The starting design is an 83-residue helical minibinder, set against an Smr domain-containing protein from Actinomycetes.

The target sequence, which may be one domain of that protein: MTLTLDLHPLFRSDRDIDRAVREIIFRAAATKADRVEIISGKGSGKLRTRVLATLRQPHLKRLYRSFEADPSNQGRIVVHFG

The starting binder: SEDELFKVMGEGSDVMEEDLTEEEKKKLAGMSPEEAIVALFKIALKILKKVGREELAERLEKAIKEYEEDREMTLSVLWAASQ

Predicted structure:
Amino acid sequence: MTLTLDLHPLFRSDRDIDRAVREIIFRAAATKADRVEIISGKGSGKLRTRVLATLRQPHLKRLYRSFEADPSNQGRIVVHFG
Amino acid sequence: SEDELFKVMGEGSDVMEEDLTEEEKKKLAGMSPEEAIVALFKIALKILKKVGREELAERLEKAIKEYEEDREMTLSVLWAASQ
């Protein structure tokens, strides 16, 4: 099962982005999802960089197996749980 | 409800942005992600109370209790169905 967080249409502070990412990671771990897709959209890469920084927080890193930040698709990050 | 739990933890777990203590790391190391979720929520609850964010701590404590009760209900139903 794949959960999706679409950040693309949102004008949000860094704090709101962090909250949304933390929320979806906790939900995915609790519901035994296979993966989470985080859609950051095209842009300067600032949103993507923020998402990556959030994913590296220790209390989140222990909940997922790995993530893919494909350079050829900078609008999407895939986090694998299973 | 689960939605409230995840929203409150999304908001409250910023108090855990610093590294976990070595004792907390050891406790969590042997847990699956599902087991670790509740332990992490309870660590966040302790920190929220310590730093004086009492309203958020009360919301989190209630949400954890409801989550644990729903989980126990589900396990009891599955156990009964297997008899």
């Amino acid at each position: 099962m794949t959960l999706t967080l679409d950040l693309h249409p949102l004008f949000r502070s860094d704090r709101d982005i962090d909250r949304a990412v933390r929320e979806i990671i906790f939900r995915a771990a609790a519901t035994k999802a296979d993966r989470v897709e985080i859609i950051s959209g095209k842009g300067s890469g600032k949103l993507r960089t923020r998402v990556l920084a959030t994913l590296r927080q220790p209390h989140l890193k222990r909940l997922y197996r790995s993530f893919e930040a494909d350079p050829s698709n900078q609008g999407r990050i895939v986090v694998h749980f299973g | 409800s689960e939605d409230e739990l995840f929203k409150v933890m999304g908001e409250g777990s910023d108090v855990m942005e610093e590294d976990l203590t070595e004792e907390e790391k050891k406790k969590l190391a042997g847990m699956s992600p599902e087991e670790a979720i509740v332990a992490l929520f309870k660590i966040a609850l302790k920190i929220l109370k310590k730093v004086g964010r009492e309203e958020l701590a009360e919301r989190l404590e209630k949400a954890i209790k409801e989550y644990e009760e729903d989980r126990e209900m589900t396990l009891s139903v599955l156990w009964a169905a297997s008899q």

All structures and binding effects here come from computation, not measurement.

The binder's first helix lies along an arginine-rich target helix. Binder D3 and E11 form salt bridges with target R27 and R19, while the G10 backbone and S13 hydrogen-bond to target R22. Binder F6, M9, S13 and F41 gather around target F26. Nearby, binder M16, L28 and L40 meet target H59, R62 and L63, respectively. Each variant is made from, and compared with, the best design so far, called the baseline.

What comes of M31->Q with E34->Q, where the binder's loop methionine grazes target R62 and its third-helix glutamate grazes target K32?

The variant scores above the starting design and becomes the baseline. Q31 stays marginal, but Q34 hydrogen-bonds to the backbone of target A29 and rests against K32. An amide can donate a hydrogen bond where a carboxylate cannot, which may help, though neither substitution is tested alone.

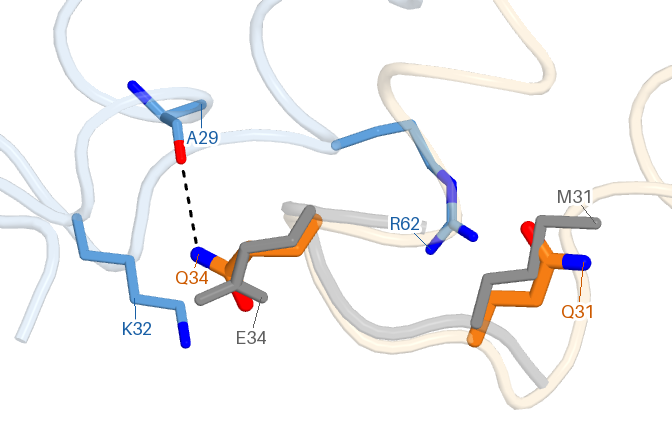
E34->Q and M31->Q beside target A29, K32 and R62, with old side chains gray, new ones orange and target residues blue. These views use one predicted model apiece and draw its polar contacts as dashes; only those that persist from model to model count as bonds in the text.

How does D14->F fare, replacing a first-helix aspartate in faint contact with target R22?

It is strongly disfavored by the calculation, and the binder cannot be placed reliably. Trading a negative charge for a bulky ring may suit this arginine-rich surface poorly.

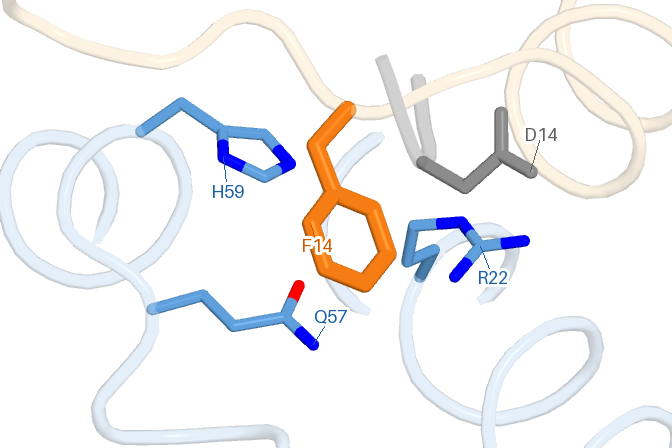
D14->F with target R22, Q57 and H59.

What about K25->M, at a second-helix lysine with no lasting target contact?

This variant is predicted to bind far worse. No dependable arrangement of the complex emerges, and the lysine's contacts do not explain why.

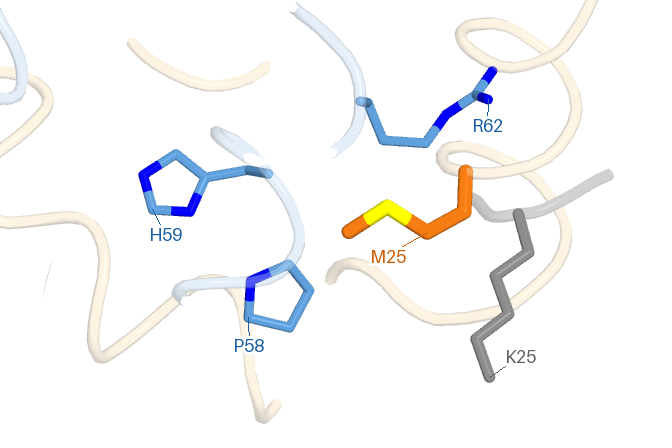
K25->M laid onto the earlier design's pose, with target P58, H59 and R62.

Binder I37, in the third helix, touches target F26, A29, A30 and L63. What does I37->A do?

It is predicted to stabilize the complex and is carried forward. A37 touches only target A30, but binder F6 now reaches target T31, and binder Q34 settles against target A30, moving its hydrogen bond there from A29. The smaller side chain probably lets the neighboring helices seat more comfortably.

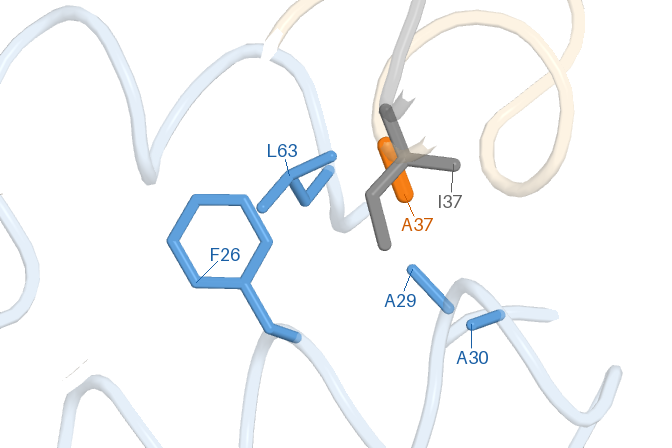
I37->A with target F26, A29, A30 and L63.

What happens with G10->D and K27->E, when the glycine's backbone bonds to target R22 and the second-helix lysine has no regular partner?

The pair scores far below the baseline and yields no trustworthy binding geometry. Aspartate might crowd the target helix or be repelled by target E23, but its effect cannot be separated from that of K27->E.

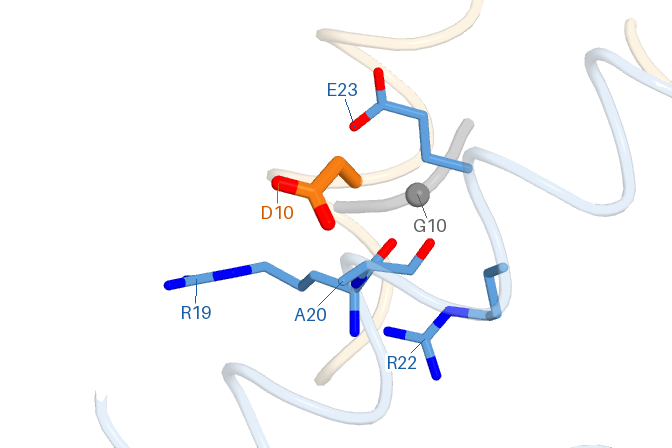
G10->D laid onto the earlier design's pose, with target R19, A20, R22 and E23.

In the baseline, binder S13 lies against target F26 and hydrogen-bonds to H59 through both side chain and backbone. How does S13->V compare?

Valine is inferior by the score. It only brushes target H59, and the surrounding contacts shift: binder V15 replaces M16 against that histidine, and binder E17 swaps target R22 for R62. The serine hydroxyl, which valine lacks, likely helps hold this stretch in position.

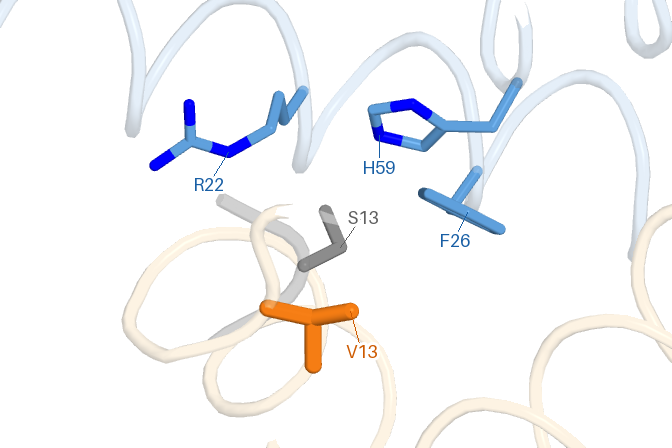
S13->V with target R22, F26 and H59.

Binder F6 nestles among target F26, R27, A30 and T31, while binder loop residue E17 pairs with target R22, touches Q57 and sits near the like-charged D18. What follows from F6->Y with E17->D?

The calculation heavily disfavors the variant and leaves its placement uncertain. A hydroxyl may fit poorly in the ring's snug site, or the shorter acid may fall short of its partner. Either substitution, or both, could be responsible.

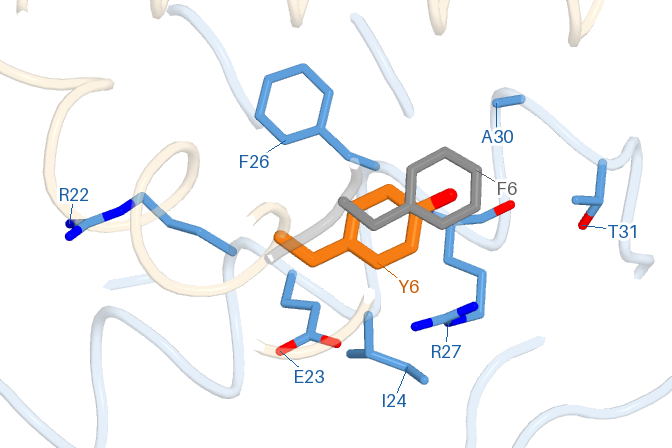
F6->Y laid onto the earlier design's pose, with target R22, E23, I24, F26, R27, A30 and T31.

And A37->W, at the binder alanine that rests on target A30?

Tryptophan is predicted to destabilize the complex greatly, with no reliable docked structure. Since alanine also scores above isoleucine here, limited room is the likely explanation.

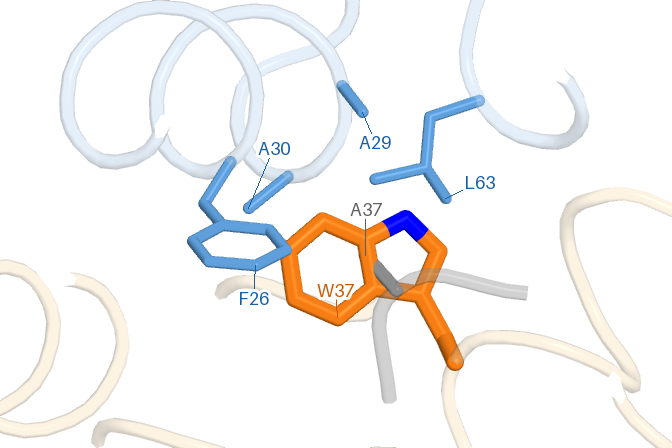
A37->W with target F26, A29, A30 and L63.

What is the effect of A29->D, in the binder loop after the second helix, where alanine just skims target R62?

The variant is superior by the score and becomes the baseline. D29 forms a salt bridge with that arginine, while binder P33 and A36 gain contact with target L63 and R62, respectively. The charge pair plausibly draws the start of the third helix toward the target.

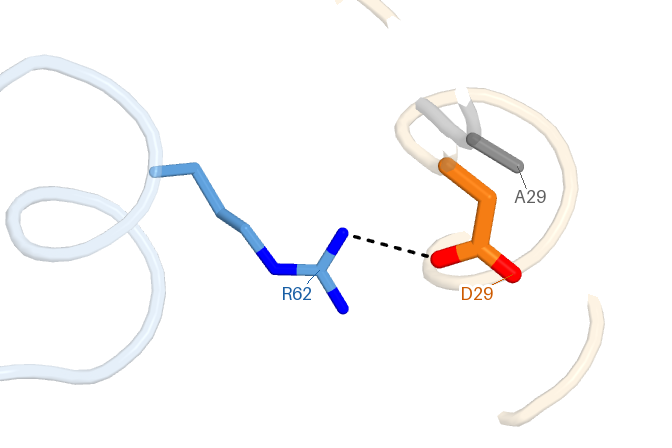
A29->D with target R62.

How does D14->F behave on this baseline, where the binder aspartate still only grazes target R22?

It is predicted to bind worse. F14 finds no steady partner, and binder S13 loses its hold on target F26 and H59. Binder V15 and E17 make new contacts, but these apparently do not compensate.

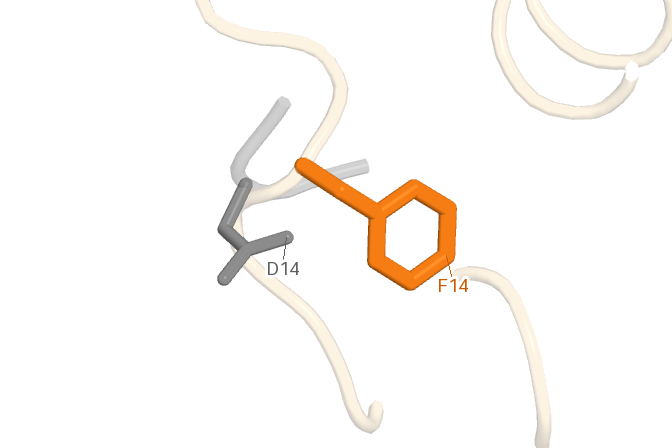
D14->F with the old binder laid onto the new pose and no target residue close enough to be drawn.

What does G10->A do to the first helix, where the glycine's backbone hydrogen-bonds to target R22?

The substitution scores below the baseline. A10 keeps the bond and adds contact with target R19 and E23, yet binder S13 loses its contact with target F26 and its backbone bond to H59. Even a methyl group may act as a wedge where helices approach closely.

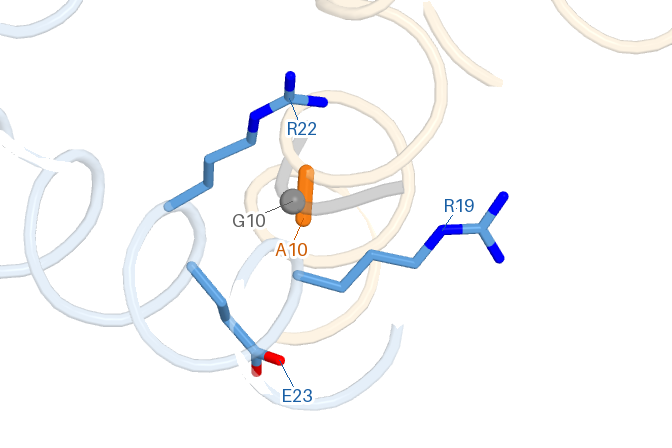
G10->A with target R19, R22 and E23.

Binder K25 now lightly touches target R62. What does K25->M do in this setting?

It is disfavored by the calculation. Methionine lies against target P58, H59 and R62, but binder S13 leaves target F26 and H59 and bonds to R22. The added nonpolar contact may come at the cost of a more useful arrangement, though this would not by itself explain the larger drop seen earlier.

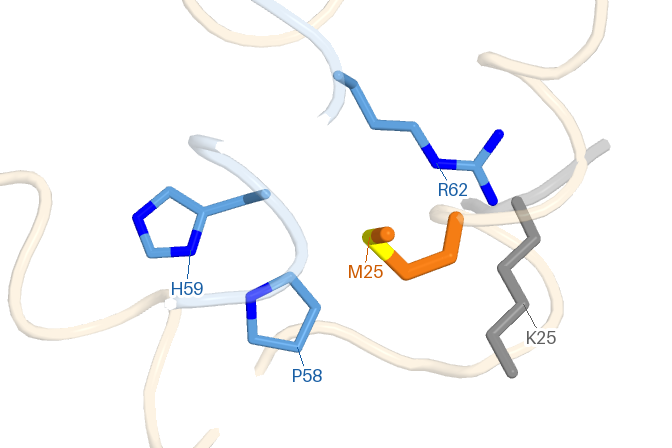
K25->M with target P58, H59 and R62.

What if D14->F, at the edge of target R22, is combined with V38->F, at a third-helix valine with no persistent target contact?

Together they are predicted to destabilize the complex. F14 has no stable partner, and F38 scarcely reaches target A30. Binder F6 loses target T31 and binder S13 loses target F26, suggesting that the rings disturb more than they add.

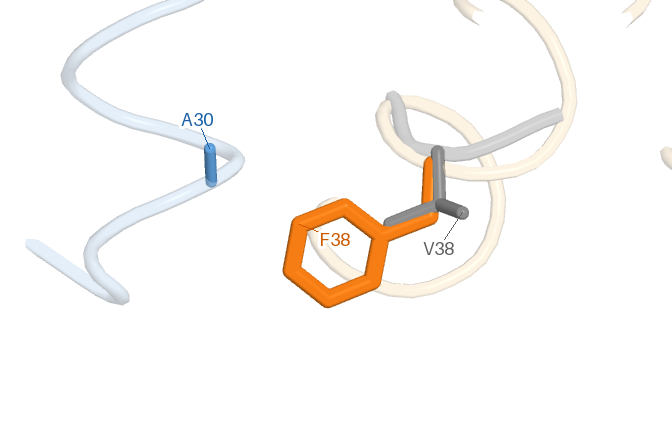
V38->F with target A30.

How do G10->A and D14->F act together, given that binder G10 bonds to target R22 and binder D14 brushes it?

The combination is inferior by the score, as each substitution is alone. A10 meets target R19 and E23 and keeps its backbone bond, while F14 stays unengaged. Binder E11 gains a salt bridge with target R19, but binder S13 again parts from target F26 and H59, which may matter more.

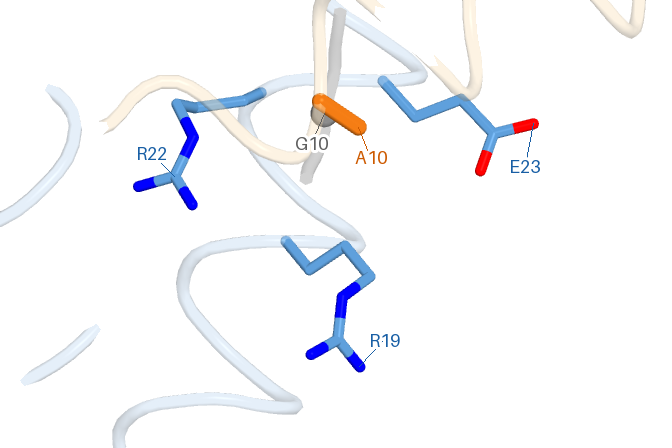
G10->A, from the variant that also carries D14->F, with target R19, R22 and E23.

What of K7->R, at a first-helix lysine in slight contact with target E23?

The variant scores about level with the baseline and is not adopted. Arginine makes the same glancing contact, as seems reasonable for a peripheral substitution that preserves charge.

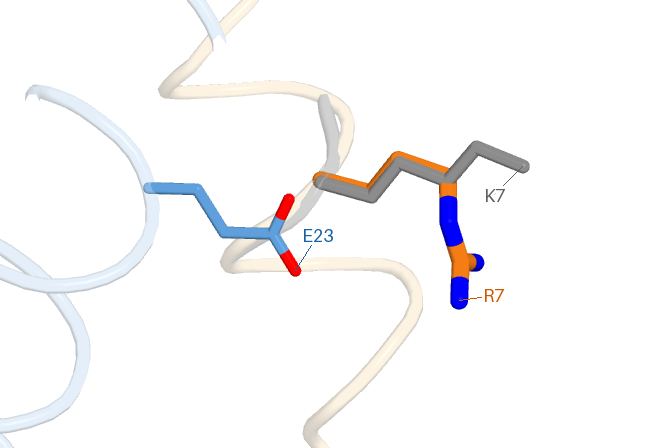
K7->R with target E23.

What results from G10->A, at the glycine bonded to target R22, alongside K49->E, at a third-helix lysine with no sustained target contact?

The predicted binding is worse. A10 again keeps the bond and touches target R19 and E23, and E49 finds no partner. Binder D14 gains salt bridges with target R19 and R22, but binder S13 loses its backbone bond to target H59. This resembles G10->A alone, leaving the role of K49->E unclear.

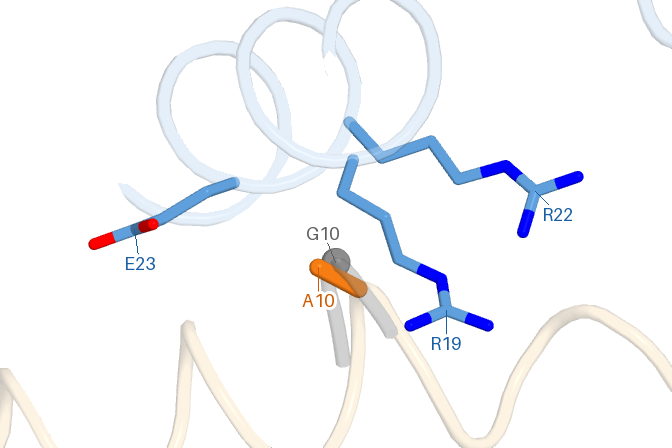
G10->A, from the variant that also carries K49->E, with target R19, R22 and E23.

Which design is best overall?

It carries A29->D, M31->Q, E34->Q and I37->A, scores far above the starting design, and has a confidently predicted interface.

Its sequence: SEDELFKVMGEGSDVMEEDLTEEEKKKLDGQSPQEAAVALFKIALKILKKVGREELAERLEKAIKEYEEDREMTLSVLWAASQ

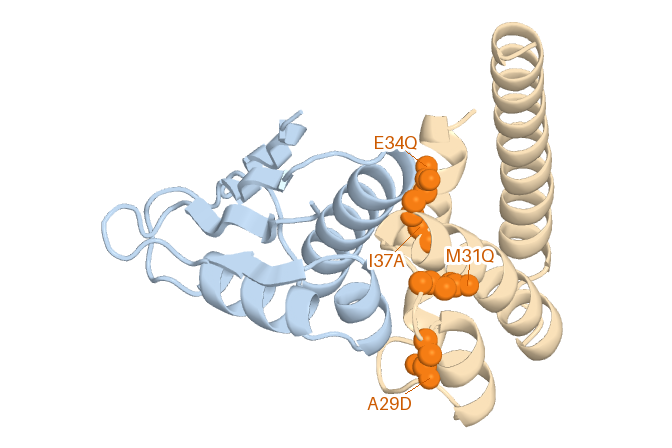
The whole final complex, with the target pale blue, the binder pale orange and side chains that differ from the start as orange spheres.

What does this target want from a binder?

The predictions favor a nonpolar cluster around target F26, supplied by binder F6, M9, L40 and F41. Around it, acidic side chains meet the target's arginines: binder D3, E11, E17 and D29 pair with target R27, R15, R22 and R62, respectively. Of these acids, only D29 is tested in isolation.

They also favor small residues where the binder comes close: glycine at 10, alanine at 37, and serine at 13, whose hydroxyl bonds to target H59. Binder Q34 offers an amide to the backbone of target A30, although its benefit is seen only together with Q31.

The calculations argue against larger side chains at binder positions 10 and 37, valine at 13, and replacing the charged D14 or K25 with the nonpolar residues tried. Added contacts alone are a poor guide, since several variants gain them, loosen binder S13 from target F26 or H59, and are predicted to bind worse.